The target was a bacterial B12-binding domain-containing protein.

Target sequence: MTAKARPKVIMAKLGLDGHSNGLRIVSKWLQDAGFTVVYLGLYNTAEGIIKAAREEDARIIGCSFLEGAHLYYVRRLAALARKYKMEDIRLVVGGTIPPGDVARLKKLGVCEVFTPGTPRSTIIAGLKALS

Starting minibinder sequence: SNYSKEDYVAMFSNIALRVKEKLVEGKPEDIKKKFNDITKETKSELKKELSKVSSQEDMSDVLQKYVYIFSEKVLELLKQ

Co-folded model of the target and the binder:
């Protein structure tokens, strides 16, 4: 064992939210910052994301939400992580999240919640700290 | 800031309309019919559950739940 691997992150939107621009932009920032980005794009199921994380051996999952359902999707991701013995998953949530839901997401195991105005450097540093 | 129960139903209907236009419009007629059935059924359950709550937080949570249910059913439909 002699070389440090690049940190690997899944970047995805769950459900039927078709807004791709923020997901693409943050994915590019992470790639430029030295991450291996597994870009799943739009229209993912929670099971599809956990399956991809297993197949890629990726333990950081970045999910973006603009049209709600974030509490229910995060509950589902957490349940699937337990089912597949992947409880070491580091889940990060971005997008338009009501302030009252931030604490609720963290109680469900979300490591970081980033609003649309969060600076690039803050997002990169936050994800590097999870690596 | 304060939305009626009818406003929450309209929010769901607007999401369903965008999904129809973006993901369903080009599909075979049997898929369109199944999508419409999913939309009607989910909207009916949303209305029923909204009638049981009165706070903005609870109504927002009910909307989140049914957007989640809708999304999962539609994603499964589109895999067929």
């Amino acid at each position: 064992m002699t070389a440090k691997a690049r940190p690997k992150v899944i970047m995805a939107k769950l459900g039927l939210d078709g807004h791709s621009n923020g997901l693409r932009i943050v994915s590019k920032w992470l790639q430029d910052a030295g991450f291996t980005v597994v870009y799943l794009g739009l229209y993912n199921t929670a099971e599809g994301i956990i399956k991809a994380a297993r197949e890629e051996d990726a333990r950081i999952i970045g999910c973006s939400f603009l049209e709600g359902a974030h509490l229910y999707y995060v509950r589902r991701l957490a349940a699937l992580a337990r089912k597949y013995k992947m409880e070491d998953i580091r889940l990060v949530v971005g997008g338009t999240i009501p302030p009252g839901d931030v604490a609720r997401l963290k109680k469900l195991g979300v490591c970081e919640v980033f609003t649309p105005g969060t600076p690039r450097s803050t997002i990169i540093a936050g994800l590097k700290a999870l690596s | 800031s304060n939305y009626s129960k009818e406003d929450y139903v309209a929010m769901f209907s607007n999401i369903a309309l965008r999904v129809k236009e973006k993901l369903v419009e080009g599909k075979p007629e049997d898929i369109k019919k199944k999508f419409n059935d999913i939309t009607k059924e989910t909207k009916s359950e949303l209305k029923k559950e909204l009638s049981k709550v009165s706070s903005q937080e609870d109504m927002s949570d009910v909307l989140q739940k049914y957007v989640y249910i809708f999304s999962e059913k539609v994603l499964e439909l589109l895999k067929q």

All structures and outcomes here were computed, so every comparison of affinity is a prediction rather than a measurement.

## Step 1: Q64E and Y68K

Together, Q64E and Y68K seemed to diminish predicted affinity sharply. In binder helix 3, Q64 had nestled against target residues A69 to Y72, hydrogen bonding to D101 and the backbone of H70 and L71, while Y68 had rested against target Y72 and Y73. The variant could not be placed reliably. An acid near D101 and the loss of an aromatic ring were both plausible causes. The starting design remained the baseline.

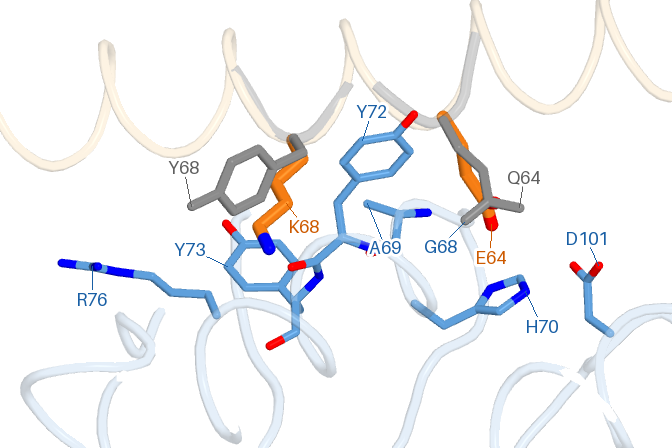
Q64E and Y68K laid onto the earlier pose near target H70, Y72, Y73 and D101, with old side chains gray, new ones orange and target residues blue. Throughout, dashed lines are the polar contacts of just the one model drawn; the discussion ignores those that don't recur across predictions.

## Step 2: D61E

Introducing D61E increased the binder's predicted affinity. In helix 3, D61 had formed a salt bridge with target R104. Glutamate kept it, added one with R75 and lay against target Y72. Its extra methylene probably let the same negative charge reach both arginines. D61E entered the baseline.

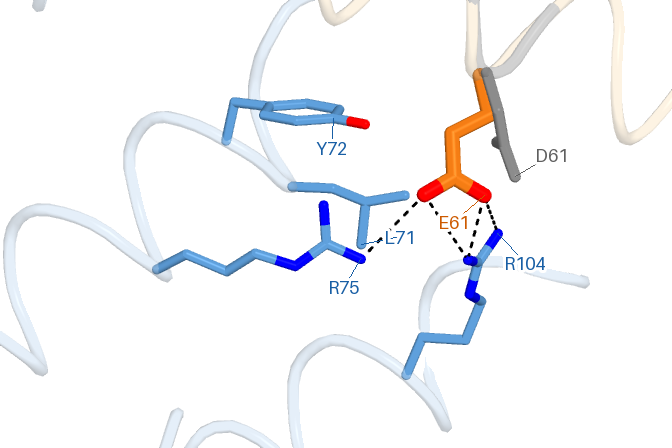
D61E with target L71, Y72, R75 and R104.

## Step 3: L23I and Q64S

With L23I and Q64S, engagement with the target was expected to be severely impaired. In binder helix 1, I23 kept leucine's contact with target Y43 and also reached L16. S64 hydrogen bonded to the target backbone at G68, L71 and Y72, but lost glutamine's close packing and its bonds to H70 and D101. Serine may have been too small for the site, although its effect was not isolated. Neither substitution was kept.

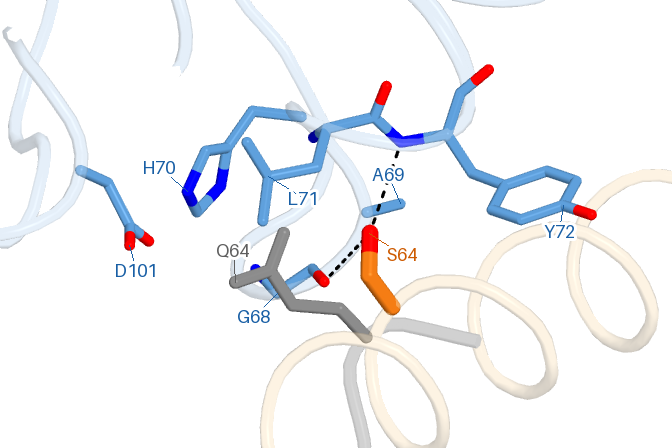
Q64S with target residues G68 to Y72 and D101.

## Step 4: R18K and Y68F

R18K with Y68F appeared to diminish predicted affinity. Binder R18, in helix 1, had formed a salt bridge with target E67, whereas the shorter lysine found no lasting partner. F68 still met target Y72 and Y73 and also touched R76. The lost salt bridge was the more visible cost, but removing tyrosine's hydroxyl may also have mattered. The baseline was unchanged.

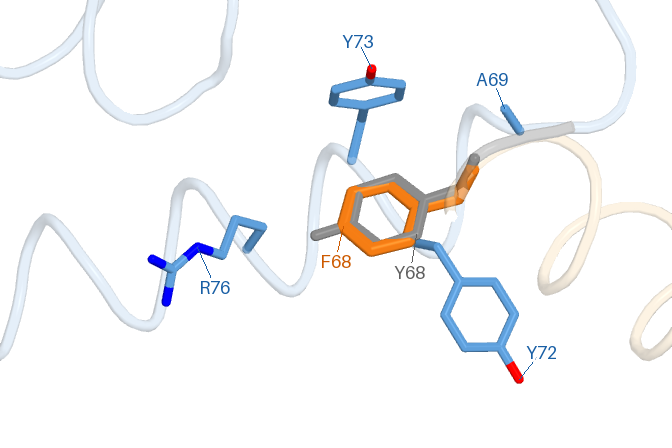
Y68F with target A69, Y72, Y73 and R76.

## Step 5: E72V

Introducing E72V left predicted affinity about the same. Binder E72, in helix 3, had lain against target Y73 and hydrogen bonded to it. Valine only grazed that ring, while binder S71 picked up a hydrogen bond to it. Either the original bond was worth little or its replacement compensated. The baseline kept E72.

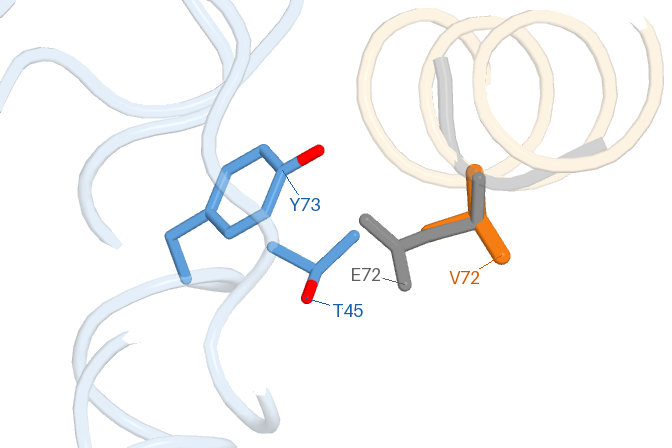
E72V with target T45 and Y73.

## Step 6: L75M

Once the binder took on L75M, its engagement was predicted to be enhanced. Near the end of helix 3, L75 had contacted target G15, L16 and Y43. Methionine kept G15 and L16 and exchanged Y43 for T45. Its flexible, unbranched chain may have fitted these loops better. The gain came even though binder E72 lost its packing against target Y73 and sat near the similarly charged target E47. L75M was carried forward.

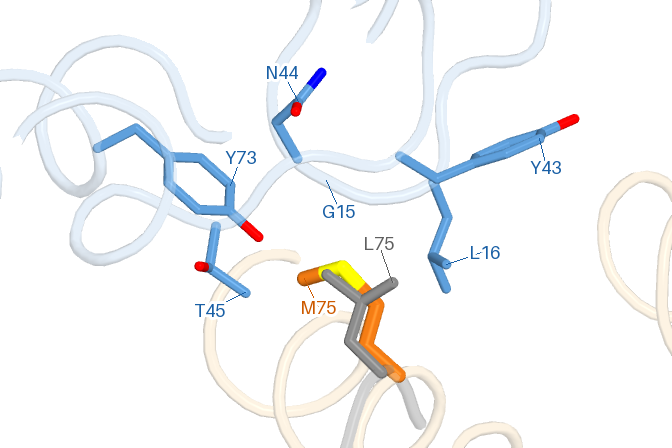
L75M with target G15, L16, Y43, N44, T45 and Y73.

## Step 7: Q64N and S71N

The pair Q64N and S71N seemed to enhance predicted affinity. Binder N64 gave up glutamine's hydrogen bond to target D101, but kept the backbone bonds to H70 and L71 and gained a further bond to H70. The shorter amide evidently could still serve this loop. Further along helix 3, S71 had touched target L16, and asparagine reached G15 as well. Both joined the baseline, with their separate contributions unknown.

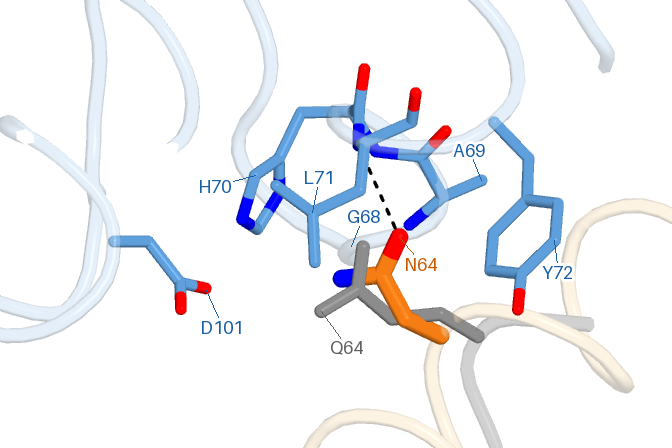
Q64N with target residues G68 to Y72 and D101.

## Step 8: K22R and L63F

Introducing K22R and L63F increased predicted affinity. In binder helix 1, K22 had only brushed target G18, whereas arginine hydrogen bonded to the backbone of L16, a role suited to its long reach and guanidinium group. In helix 3, L63 had made no consistent contact, and phenylalanine just skimmed target E67 and G68.

Binder S60 also gained a hydrogen bond to target D101, while N64 lost its extra bond to H70. The new bonds may explain the gain, but neither substitution was tested alone. Both were carried forward.

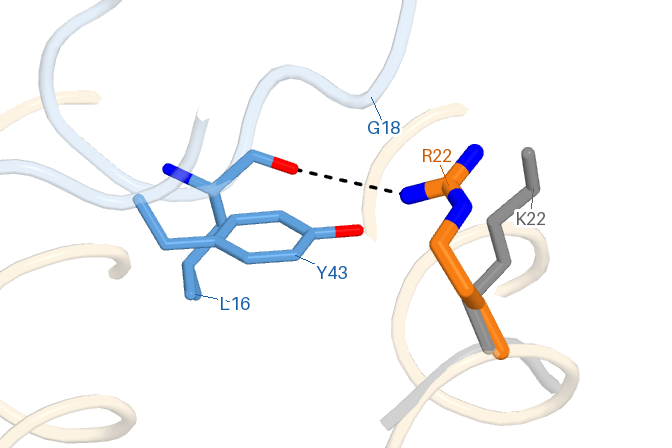
K22R with target L16, G18 and Y43.

## Step 9: K65I and Y68L

With K65I and Y68L in helix 3, engagement was expected to be greatly impaired. Binder I65 leaned on target Y72 as lysine had, and L68 kept the contacts with target Y72 and Y73 while adding R76. Binder E72 traded its hydrogen bond to Y73 for a salt bridge with R76. These contacts did not explain so large a drop, though leucine may have been a poor match for tyrosine's flat ring. The baseline stood.

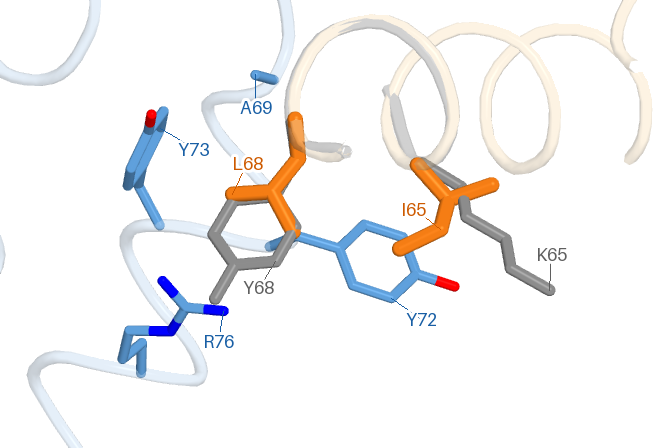
Y68L and K65I with target A69, Y72, Y73 and R76.

## Step 10: Y68I and N71V

Y68I with N71V appeared to diminish predicted affinity drastically. Binder Y68 had lain against target Y72 and Y73, and N71 against G15 and L16. The variant had no trustworthy binding arrangement from which to read new contacts. Both new side chains branch at the beta carbon, which is less favorable in a helix and may have compounded the loss of the ring. Both were discarded.

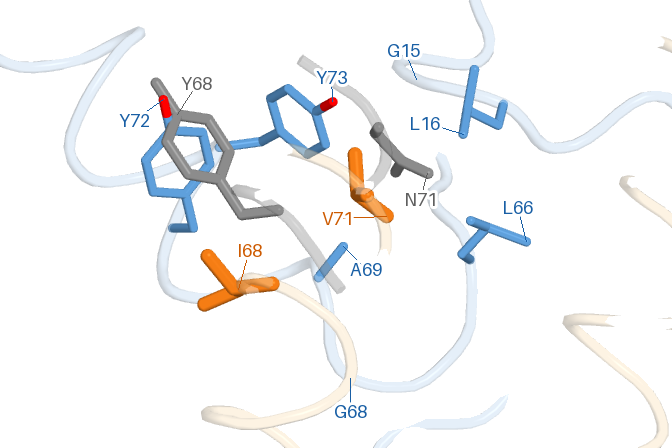
N71V and Y68I with target G15, L16, A69, Y72 and Y73.

## Step 11: N64H

Introducing N64H greatly decreased predicted affinity. In the baseline, binder N64 fitted against target A69 to Y72 and hydrogen bonded to the backbone of A69, H70 and L71. Histidine kept only the A69 bond and lay against G68 instead. The salt bridge from binder E57 to target R104 and the bond from binder S60 to target D101 also vanished. The rigid ring probably could not settle where an amide had, disturbing the neighboring contacts. N64 was retained.

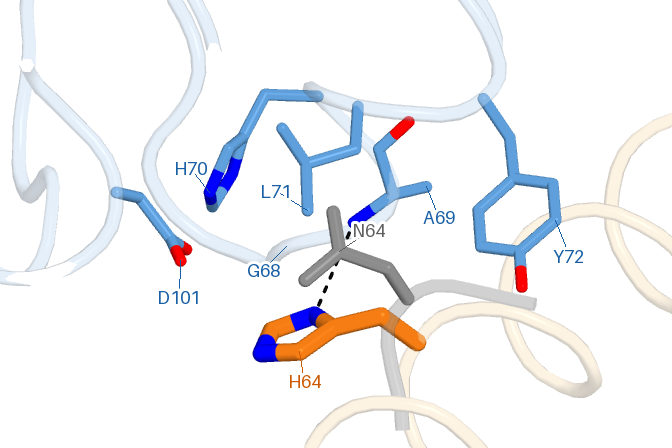
N64H with target residues G68 to Y72 and D101.

## Step 12: R18M and E57Q

When the binder took on R18M and E57Q, its engagement was predicted to be impaired. M18 lost the salt bridge with target E67 and made only glancing contact with it and H19. In helix 3, Q57 kept the packing and backbone hydrogen bond with target R104, but lost that salt bridge. Removing complementary charges probably caused the decline, in unknown shares. The baseline did not change.

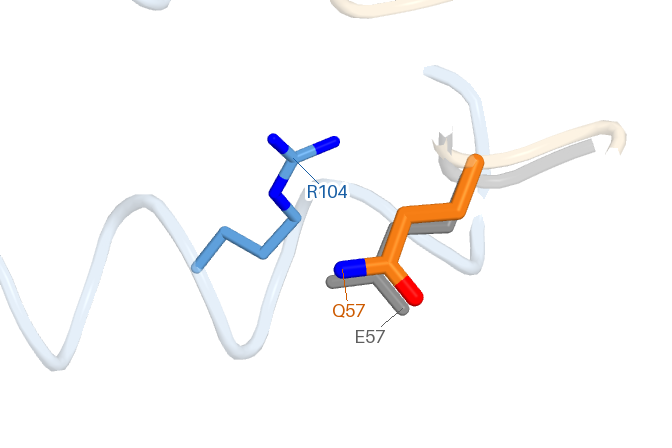
E57Q with target R104.

## Step 13: Y68M

Y68M seemed to diminish predicted affinity. Like tyrosine, binder M68 contacted target Y72 and Y73. It also reached R76, which gained a salt bridge with binder E72. Because this substitution came alone, it showed that the model preferred tyrosine despite the added contacts, perhaps for its broad, rigid ring and polar tip. Y68 stayed in the baseline.

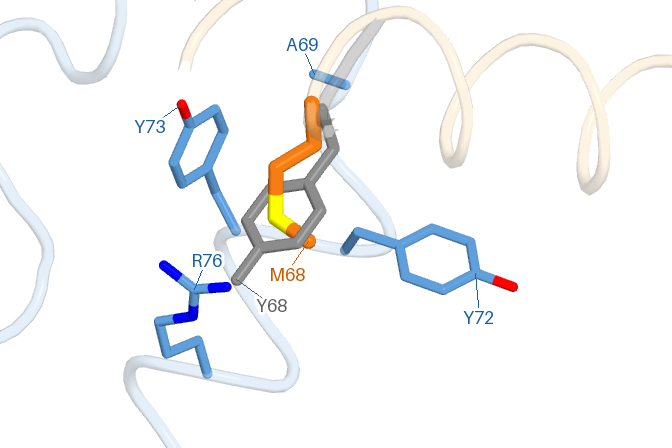
Y68M with target A69, Y72, Y73 and R76.

## Step 14: K65W and E72L

Introducing K65W and E72L left predicted affinity essentially unchanged. Binder W65 rested against target Y72, as lysine had. Binder L72 lost the hydrogen bond to target Y73 and scarcely met it, while binder R22 gained a bond to target Y43. Both positions seemed tolerant, although opposing effects could have canceled. Neither substitution was adopted.

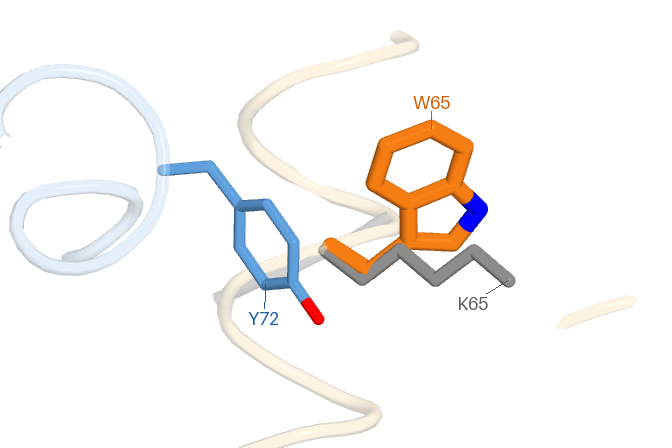
K65W with target Y72.

## Step 15: V19E

With V19E, engagement was expected to be impaired. In binder helix 1, V19 had made a hydrophobic contact with target L16. Glutamate still touched L16 but brought a negative charge near target E67. Repulsion, and the cost of placing a charge against leucine, probably outweighed the new L16 contacts made by binder L23 and F70. The baseline kept V19.

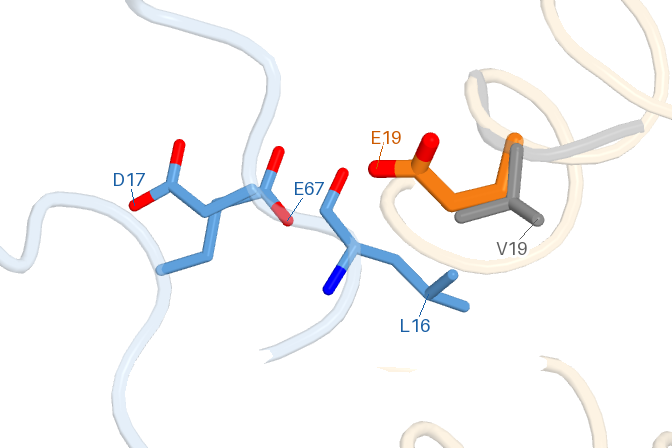
V19E with target L16, D17 and E67.

## Step 16: E61L

E61L appeared to diminish predicted affinity. Binder E61 had formed salt bridges with target R75 and R104 and a hydrogen bond with target Y72, besides lying against Y72 and R104. Leucine preserved only the packing against Y72. Nonpolar bulk was apparently no substitute for a carboxylate beside these arginines. E61 was retained.

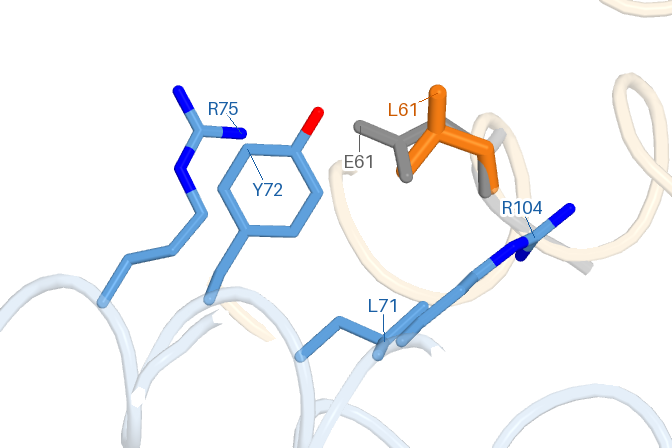
E61L with target L71, Y72, R75 and R104.

## Step 17: E61N and N71G

Introducing E61N and N71G decreased predicted affinity steeply, and the variant's position on the target became uncertain. Binder N61 lacked the charge that had paired with target R75 and R104. G71 had no side chain to meet target G15 and L16, and glycine tends to destabilize helices. Either substitution could have contributed, and neither was kept.

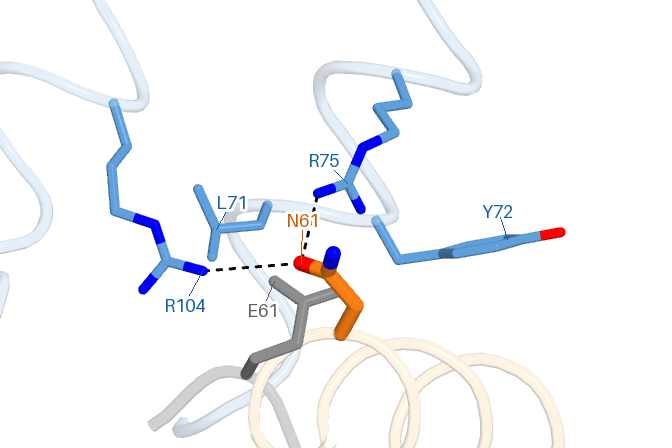
E61N with target L71, Y72, R75 and R104.

## The best design

The best design was the baseline from step 8, carrying K22R, D61E, L63F, Q64N, S71N and L75M. Its predicted binding was far better than that of the starting design, and its interface was modelled with confidence.

Final sequence: SNYSKEDYVAMFSNIALRVKERLVEGKPEDIKKKFNDITKETKSELKKELSKVSSQEDMSEVFNKYVYIFNEKVMELLKQ

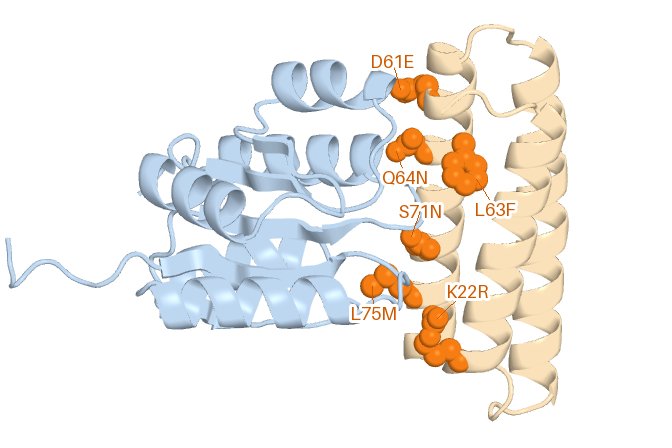
The whole final complex, with the target pale blue, the binder pale orange and side chains that differ from the start as orange spheres.

## What the predictions favored

The predictions favored an interface carried by binder helix 3. Position 64 did best with an amide that could fit against target A69 to Y72 and hydrogen bond to its backbone; the final design used asparagine. Position 68 favored tyrosine against target Y72 and Y73. Every design that replaced it fared worse, though only methionine was tried alone.

Complementary charges were also favored. Glutamate at binder position 61 reached both target R75 and R104 and outperformed aspartate and leucine. The salt bridges from binder E57 to target R104 and from binder R18 to target E67 appeared worth keeping, on evidence from paired substitutions.

Around target L16, the best design offered nonpolar V19, V74 and M75, with methionine preferred over leucine at 75. Binder N71 and the backbone-bonding R22 completed this patch, but their individual value, like that of F63, was not established. Binder position 72 tolerated nonpolar side chains, and 65 accepted tryptophan in a paired substitution.

The predictions argued against histidine at binder position 64, an acid at 19, and giving up Y68 or the charge at 61. Serine or glutamate at 64 and valine or glycine at 71 also looked risky, although each was seen only alongside another substitution.